The binder covers a patch of a DUF2794 domain-containing protein from Hyphomicrobiales that takes in a long loop, neighbouring helical turns and a short stretch of strands. The patch mixes aromatic, polar and charged side chains. The binder is an antibody Fv with a heavy and a light chain, each numbered sequentially from its first residue rather than by an antibody scheme.

Target: MLGKSAPSKFKEDRPFAKPEAAALELLRIYRKFIDECKYGDPFTQVGITNAEFIYRRGGSVAEYSAGRDYGIAKGWFEIFGGGTRVRILPAGEEALGTI

Starting design: VH: QVQLQESGPGLVKPSETLSLTCTVSGGSMNSKDDYWTWIRQSPGKGLEWIGHITYSGKTNYNPSLKSRLTISIDTSKTQFSLKLSSVTAADTAIYYCVRVSYDSEERIWGQGTMVTVSS VL: DIQMTQSPSSLSASVGDRVTITCQASQDIYSNLNWYQQKPGKAPKLLIYDASHLSTGVPSRFSGSGSGTDFTFTISSLQPEDIATYFCQHSSSSLTAFGGGTKVEIK

A model of the two together, with the target as the first chain:
């Protein structure tokens, strides 16, 4: 009874297994951090949003990488600042508006 | 290669307006990731951010200076400027112009110009 | 407003010593923290951005760590050319704040 359900439920409950689903969750995370920024930065940071996806939202490193690449290819967001910053692009703003 | 140079009077009387221009050479002012910045430093002391302007004309100012401060940009002349009104001795400092690039995480500083506020 | 409290205000160390400088933000700034070096008569030079990322051409003896409110800058083995004042900086698109600086001297 014990132990069987915790690992299985976490693994079986993989809402970000598809790259598009991971990219949409990343997009929601970027929107949240940008909106909550007290200084009006039109971007957020790769490290803290990656940590949010993995440690607070239950994504895996592989799901992050696939979602990141999918979202960049779709033109939803871009990474800049030596790999440390991310911003939402117009296509990503549109995608947020339809979900 | 991009270079920045401050120019303006080195001596300003109290209550008057401090006016400086930064001339940018070797590059353009068209990037959305570039913040054209003024920073000052009292001799032998730390640094104080004054404010910045983007190529589209959006400004952000240090709240402590905001009521006296105007930063302007002229991209056709590759220049941006600082006006600080009603100066006092507390405004005596070395003034730097700086290009802050968030895309490359590069900072390009002018050499600095000393401004003294004295009767 | 964000206040940056930097410690110590000055220090003396020998060549080869490990030097540690700290910076504390008055509120959570995540990793939006830079470190600058300023040598006498010169403009500041960016050494570290995003708390821990070395700027191009910066020697590996310089490092930074921390997030949130508490940040550390380290010189692993002090060299004579490292005599300078070091500043932390919180930077954003609408506001930036500098620490008070740390003057590093050779004994």
């Amino acid at each position: 009874m014990l132990g069987k359900s915790a690992p299985s439920k976490f693994k079986e409950d993989r809402p970000f297994a598809k790259p598009e689903a991971a990219a949409l969750e990343l997009l929601r995370i970027y929107r949240k951090f940008i909106d909550e920024c007290k200084y009006g930065d039109p971007f957020t940071q790769v490290g803290i949003t990656n940590a949010e996806f993995i440690y607070r939202r239950g994504g895996s490193v592989a799901e992050y990488s696939a979602g990141r690449d999918y979202g960049i290819a779709k033109g939803w967001f871009e990474i800049f600042g030596g790999g440390t910053r991310v911003r939402i692009l117009p296509a990503g703003e549109e995608a947020l508006g339809t979900i | 290669q991009v270079q920045l140079q401050e120019s303006g009077p080195g001596l300003v009387k109290p209550s008057e307006t401090l006016s400086l221009t930064c001339t940018v050479s070797g590059g353009s002012m068209n990037s959305k990731d570039d913040y054209w910045t003024w920073i000052r430093q009292s001799p032998g002391k730390g640094l104080e951010w004054i404010g910045h302007i983007t190529y589209s004309g959006k400004t952000n100012y240090n709240p402590s200076l905001k009521s006296r401060l105007t930063i302007s940009i002229d991209t056709s002349k590759t220049q941006f400027s600082l006006k600080l009104s009603s100066v006092t001795a507390a405004d005596t400092a070395i003034y730097y112009c700086v290009r802050v690039s968030y895309d490359s995480e590069e900072r390009i500083w002018g050499q600095g110009t000393m401004v003294t506020v004295s009767s | 407003d964000i206040q940056m409290t930097q410690s110590p205000s000055s220090l003396s160390a020998s060549v080869g010593d490990r030097v540690t400088i700290t910076c504390q933000a008055s509120q959570d700034i995540y990793s939006n923290l830079n470190w600058y070096q300023q040598k006498p008569g010169k403009a500041p030079k960016l050494l570290i951005y995003d708390a821990s990322h070395l700027s191009t051409g910066v020697p590996s003896r310089f490092s930074g760590s921390g997030s949130g409110t508490d940040f550390t800058f380290t010189i692993s083995s002090l060299q004579p050319e490292d005599i300078a004042t070091y500043f932390c900086q919180h930077s954003s698109s609408s506001l930036t704040a500098f620490g008070g600086g740390t003057k590093v001297e050779i004994k």

All structures and effects on binding described here are computed predictions, not laboratory measurements. Each candidate is made from the current lead, at first the starting design, and compared with it.

## Light 31

What happens with S to N at position 31 of the light chain?

Result: Predicted binding is sharply reduced. Light S31, in CDR-L1, hydrogen bonds to target Q45. Asparagine could do so in principle, but the candidate has no reliable pose, so the cause is unclear.

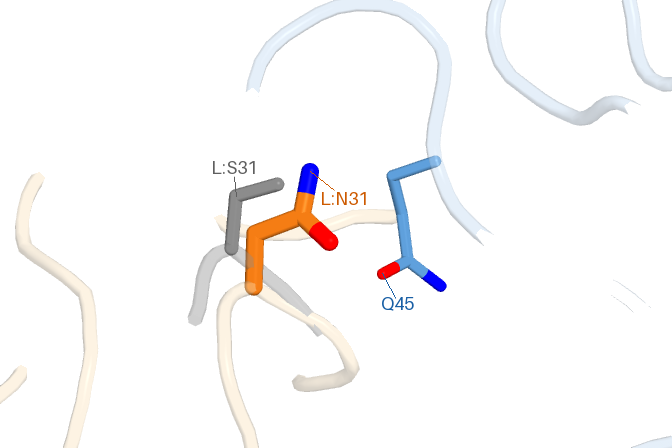
Light S to N at position 31 beside target Q45, with the old side chain gray, the new one orange and target residues blue. The close-ups each come from a single predicted structure, whose polar contacts are dashed; some don't hold up in repeat predictions, and the text doesn't count them.

## Light 50 and 93

What about two light chain mutations together, D to E at position 50 and S to D at position 93?

Result: The pair comes out far behind in the prediction, with no dependable pose. Light D50 hydrogen bonds to target Q45 and rests against T84, while light S93 hydrogen bonds to target D41. An aspartate facing D41 could be repelled, but this candidate cannot separate the two mutations.

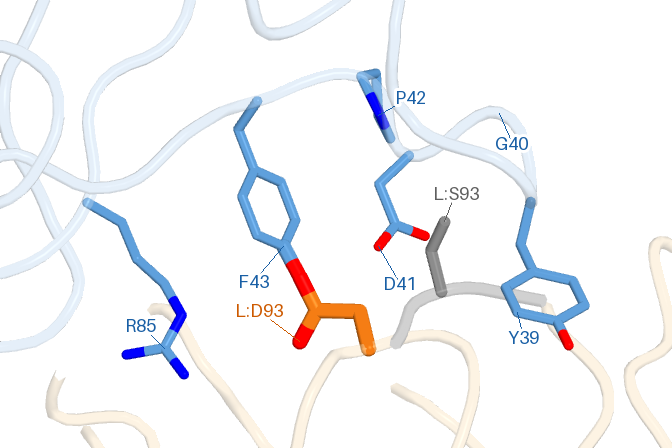
Light S to D at position 93, with target Y39, D41, F43 and R85 among the residues shown.

## Light 95

How does L to I at position 95 of the light chain fare?

Result: Computed binding goes down steeply, and the model cannot place the binder with confidence. Light L95, in CDR-L3, lies against target Y39. Isoleucine branches closer to the backbone, which may spoil the fit or the loop's shape.

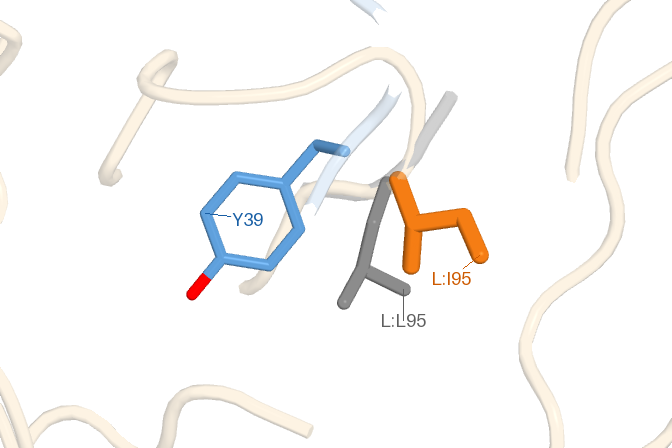
Light L to I at position 95, laid onto the earlier pose near target Y39.

## Heavy 33

What does D to N at position 33 of the heavy chain do?

Result: Predicted binding is greatly reduced, and no trustworthy pose emerges. Heavy D33, in CDR-H1, forms a salt bridge with target R87. Asparagine keeps the size but drops the charge, so the charge probably matters, especially with the positive heavy K32 also close to R87.

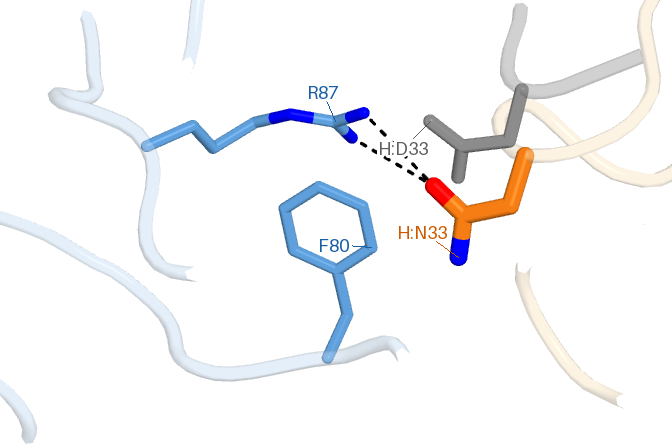
Heavy D to N at position 33, with target F80 and R87.

## Heavy 35

And Y to F at position 35 of the heavy chain?

Result: This candidate comes out behind in the prediction. Heavy Y35 has no stable target contact, whereas phenylalanine touches target P42. Elsewhere, light Q27 loses its hydrogen bond to target Y39, so removing the hydroxyl may subtly shift how the binder sits.

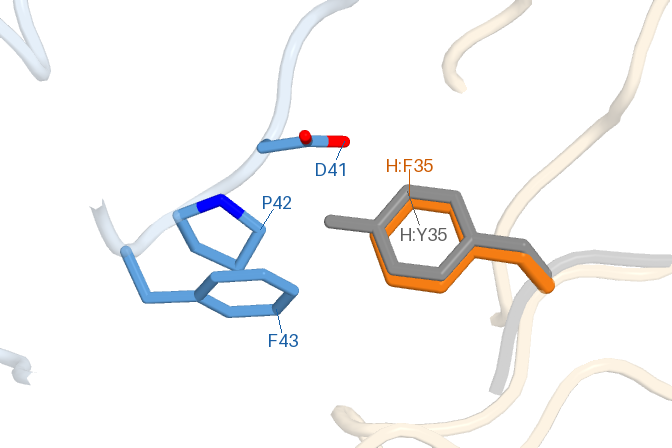
Heavy Y to F at position 35, with the old binder laid onto the new pose near target D41, P42 and F43.

## Heavy 31 and light 31

What follows from S to N at position 31 of the heavy chain, plus S to L at position 31 of the light chain?

Result: Predicted binding is improved, and the candidate becomes the current lead with both mutations. Heavy 31 has no lasting target contact before or after. Light L31 hydrogen bonds to target Q45 through its backbone and adds packing against G47 and I48. That nonpolar contact is a plausible source of the gain, and one that the earlier asparagine at light 31 is less suited to make, but neither mutation is tested alone.

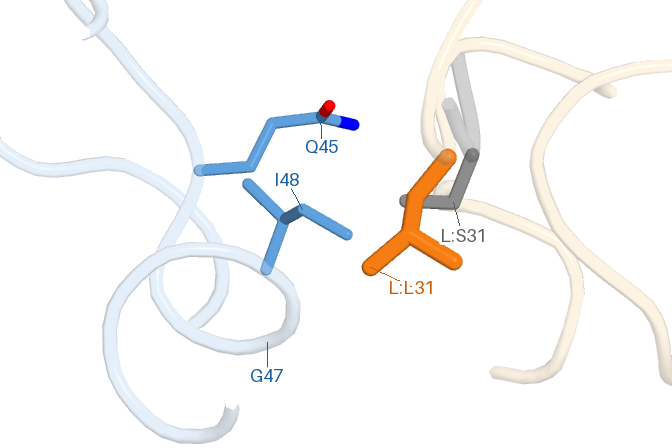
Light S to L at position 31, with target Q45, G47 and I48.

## Heavy 102

What is the effect of Y to R at position 102 of the heavy chain?

Result: Computed binding goes down a long way, leaving no credible pose. Heavy Y102, in CDR-H3, leans on target F43 and R85. Arginine would put a positive charge beside R85 and offer F43 a less hydrophobic partner, either of which could hurt.

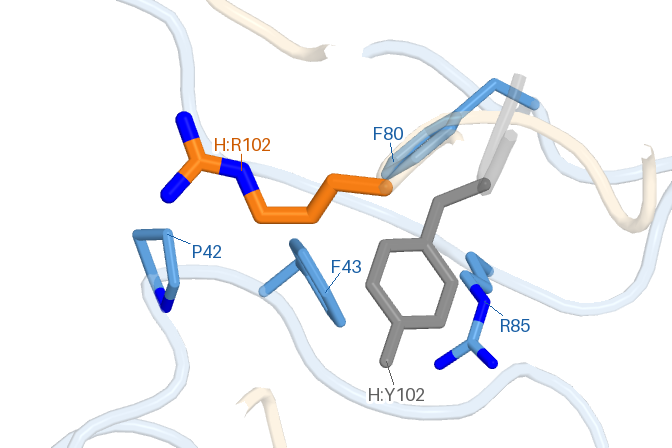
Heavy Y to R at position 102, laid onto the earlier pose near target P42, F43, F80 and R85.

## Light 30

How does the design respond to Y to T at position 30 of the light chain?

Result: Predicted binding is essentially unchanged, and the current lead stays. Light Y30 sits against target I48, while threonine hydrogen bonds to target N50 and touches A51 and Y55. The binder adopts a different pose, so the tie does not show that the two side chains are interchangeable.

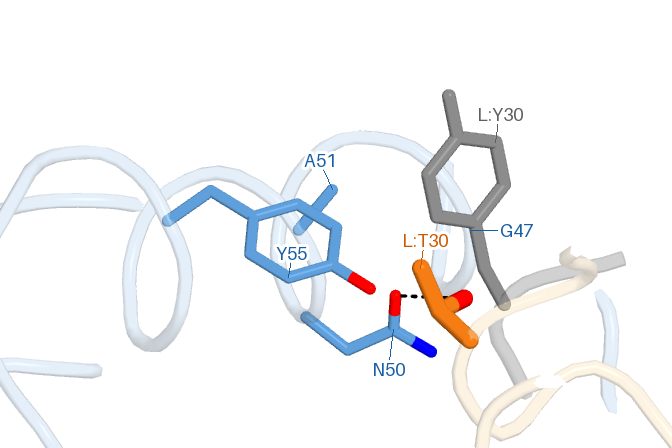
Light Y to T at position 30, with the old binder laid onto the new pose near target G47, N50, A51 and Y55.

## Light 50

What does D to E at position 50 of the light chain do by itself?

Result: Predicted binding is reduced. Glutamate keeps the contacts with target Q45 and T84 and adds a salt bridge to R85, so the contacts do not explain the loss. The milder drop than in the earlier pair hints that aspartate at light 93 also hurts, although the lead has since changed.

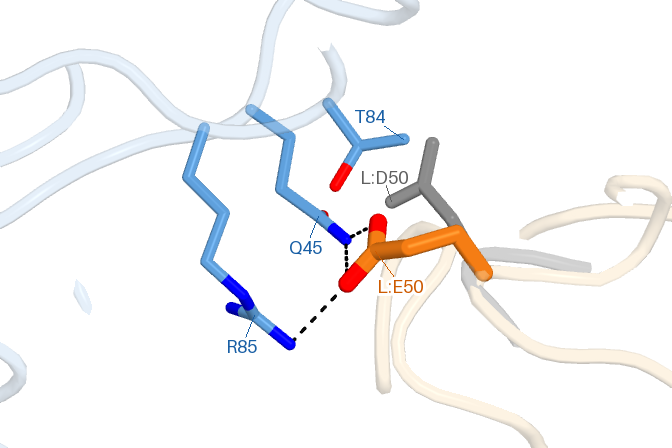
Light D to E at position 50, with target Q45, T84 and R85.

## Light 31 and 32

What if the light chain takes L to Y at position 31 and N to Q at position 32?

Result: The candidate falls behind in the prediction. Light Y31 touches target Q45 and I48 but lacks leucine's backbone hydrogen bond and G47 contact. Light Q32 gives up asparagine's hydrogen bond to Q45, instead bonding to target D41 and touching C37. Light D50 also leaves target T84 and gains a salt bridge to R85. The larger pair may crowd this region, but neither mutation can be singled out.

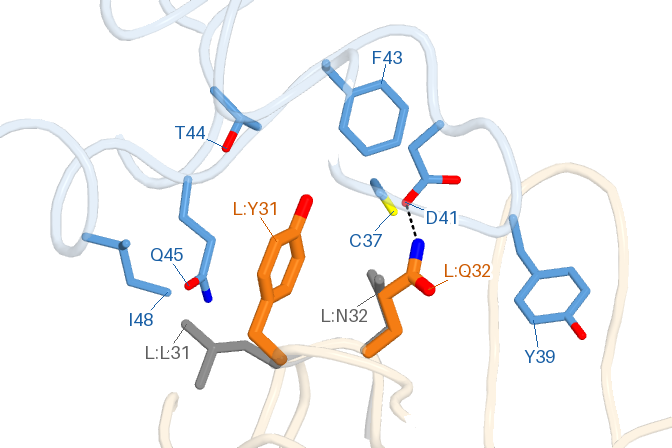
Light L to Y at position 31 and N to Q at position 32, with the old binder laid onto the new pose near target C37, D41, Q45 and I48.

## Light 32

Where does N to M at position 32 of the light chain leave the design?

Result: Computed binding goes up, and methionine is carried forward in the current lead. Light 32 trades its hydrogen bond to target Q45 for packing against Y39, and light Y30 now meets Y39 too. A flexible, nonpolar side chain can mould itself to an aromatic ring, which is likely worth more here than the polar contact.

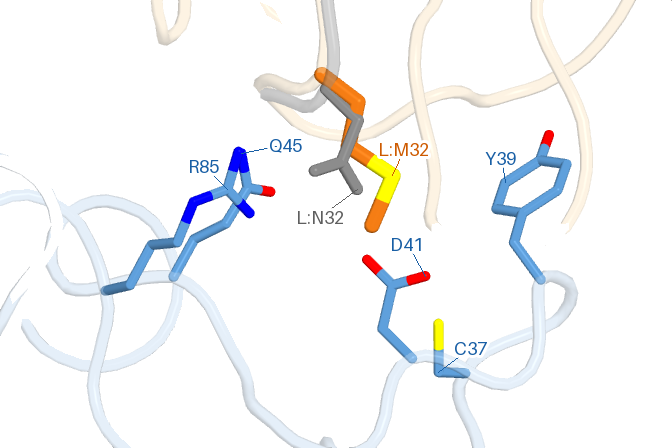
Light N to M at position 32, with target C37, Y39, D41, Q45 and R85.

## Light 28

How about D to M at position 28 of the light chain?

Result: Predicted binding is heavily reduced. In the current lead, light D28 hydrogen bonds to target Y39 through its backbone, while methionine makes no persistent contact. Light Y30 also loses its packing with Y39, and light S93 its packing with target D41. Aspartate may help hold CDR-L1 in shape.

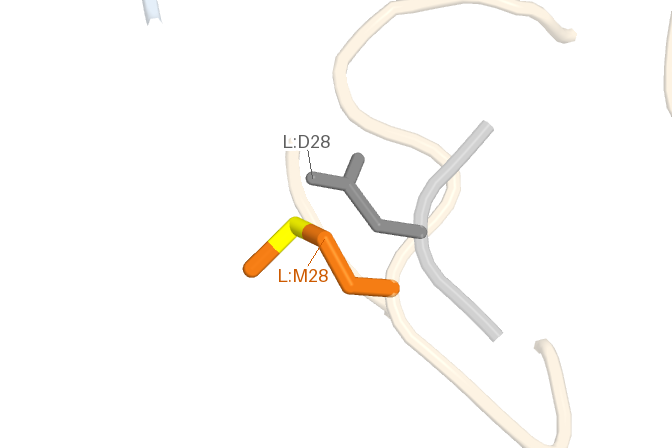
Light D to M at position 28, with the old binder laid onto the new pose and no target residue close enough to draw.

## Light 94

What comes of S to L at position 94 of the light chain?

Result: Computed binding goes down. Light S94 hydrogen bonds to the backbone of target Y39, whereas leucine only rests against Y39 and G40. Covering a polar backbone group without giving it a partner may be the cost.

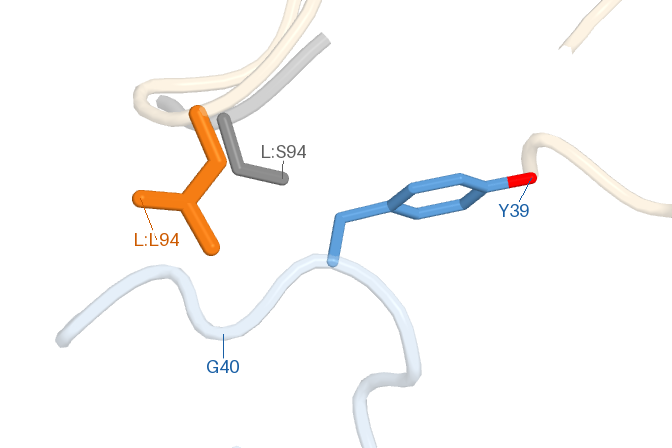
Light S to L at position 94, with target Y39 and G40.

## Light 30 and 94

How do Y to H at position 30 and S to K at position 94, both in the light chain, fare together?

Result: They come out far behind in the prediction. Light H30 keeps target I48 but exchanges Y39 for F33. Light K94 touches Y39 without serine's hydrogen bond, and light D28 loses its bond to Y39 as well. The grip on that tyrosine appears to loosen, though each mutation's share is unknown.

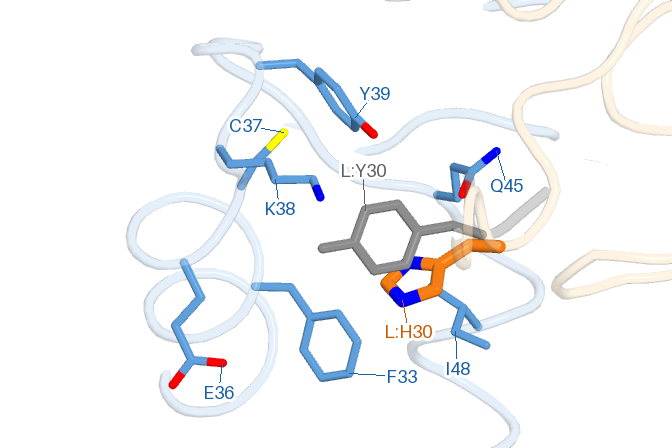
Light Y to H at position 30, with target F33, Y39 and I48 among the residues shown.

## Heavy 102

What happens with Y to L at position 102 of the heavy chain?

Result: This candidate comes out ahead in the prediction and becomes the current lead. Leucine keeps the packing against target F43 and R85 and adds a backbone-to-backbone hydrogen bond with G81. Light Y30 also gains a hydrogen bond to the backbone of target K38. A smaller side chain that, unlike arginine, is uncharged may let CDR-H3 settle closer.

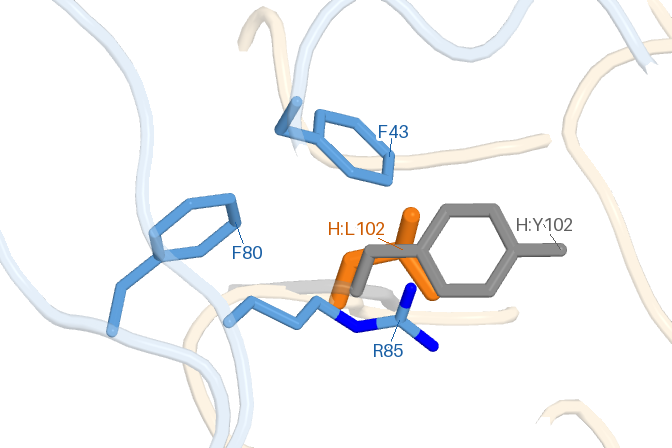
Heavy Y to L at position 102, with target F43, F80 and R85.

## Light 49 and 53

What about Y to T at position 49 with H to N at position 53, both in the light chain?

Result: Predicted binding is strongly reduced. Framework residue Y49 and CDR-L2 residue H53 both lie against target T84. Asparagine keeps that contact, but threonine does not, and heavy L102 loses its packing with target R85. Light D50 gains a hydrogen bond to T84 and a salt bridge to R85, which apparently do not make up for replacing the two rings.

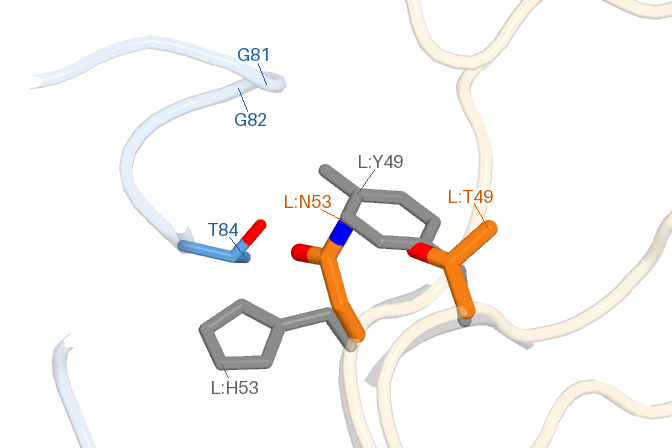
Light Y to T at position 49 and H to N at position 53, with target G81, G82 and T84.

## Light 32

What does M to N at position 32 of the light chain do in the current lead?

Result: Computed binding goes down sharply. Asparagine recovers its hydrogen bond to target Q45 but gives up the packing with Y39. Light Q27 and Y30 lose Y39 too, and Y30 loses its bond to target K38, while light S93 gains contact with target F43. Methionine seems to support a whole network of CDR-L1 contacts.

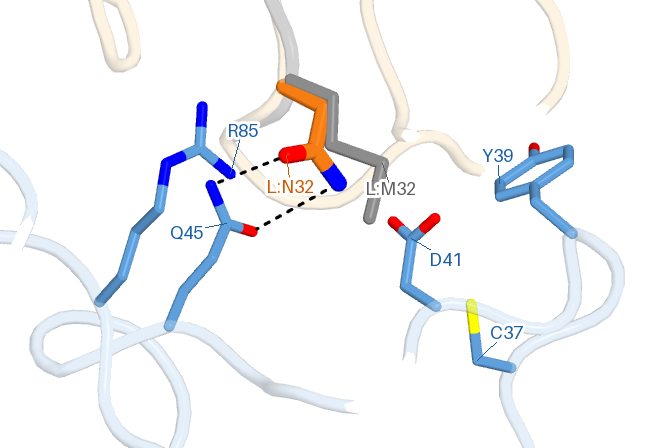
Light M to N at position 32, with target C37, Y39, D41, Q45 and R85.

## Light 32

And M to D at position 32 of the light chain?

Result: Predicted binding is reduced by a wide margin. Aspartate hydrogen bonds to target Y39 and Q45 and forms a salt bridge with R85, but sits near the like charge of D41. Despite some new contacts elsewhere, light Q27 and D28 lose their bonds to Y39, and light Y30 its bond to K38. As with asparagine, polar contacts seem a poor substitute for nonpolar packing here.

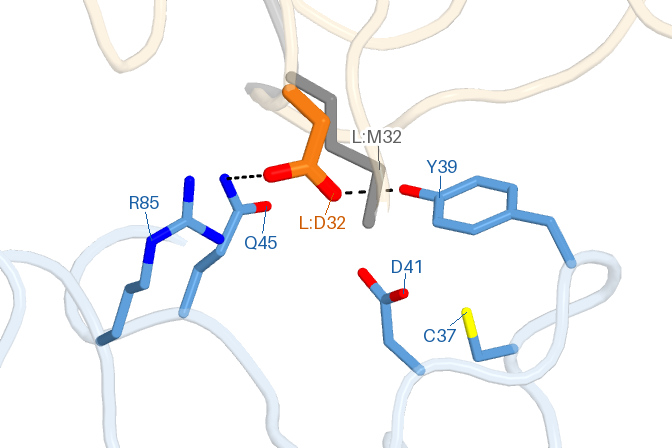
Light M to D at position 32, with target C37, Y39, D41, Q45 and R85.

## What this target wants

The best design carries S to N at position 31 and Y to L at position 102 in the heavy chain, and S to L at position 31 and N to M at position 32 in the light chain. It comes out far ahead of the start in the prediction, with a confidently modelled interface.

Final design: VH: QVQLQESGPGLVKPSETLSLTCTVSGGSMNNKDDYWTWIRQSPGKGLEWIGHITYSGKTNYNPSLKSRLTISIDTSKTQFSLKLSSVTAADTAIYYCVRVSLDSEERIWGQGTMVTVSS VL: DIQMTQSPSSLSASVGDRVTITCQASQDIYLMLNWYQQKPGKAPKLLIYDASHLSTGVPSRFSGSGSGTDFTFTISSLQPEDIATYFCQHSSSSLTAFGGGTKVEIK

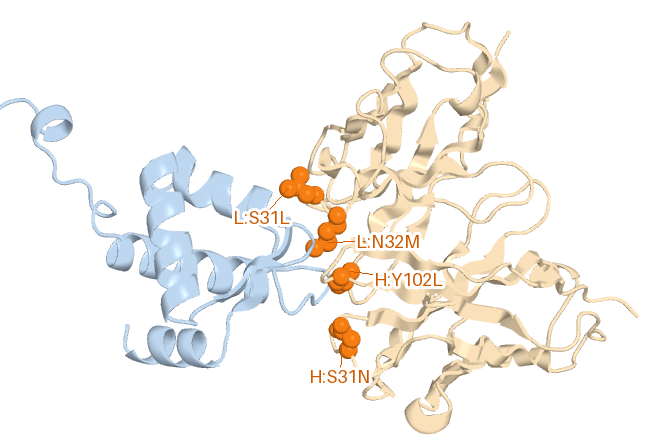
The final complex, with the target pale blue, the binder pale orange and side chains that differ from the start as orange spheres.

The predictions favor a light chain that surrounds target Y39, with flexible, nonpolar methionine at 32, tyrosine at 30, and hydrogen bonds from Q27, D28 and the small S94. They also favor keeping light L95, and S93 opposite target D41. Leucine at light 31 appears to suit target G47 and I48, and light Y49, D50 and H53 cover T84. In the heavy chain, the predictions favor compact, hydrophobic leucine at 102 against target F43 and R85, a negative charge at 33 facing R87, and tyrosine at 35.

They disfavor asparagine or aspartate at light 32, asparagine at light 31, arginine at heavy 102, larger side chains at light 50 or 94, and probably added negative charge near target D41. An extra salt bridge is no guarantee either: every candidate that gains one to target R85 comes out behind in the prediction.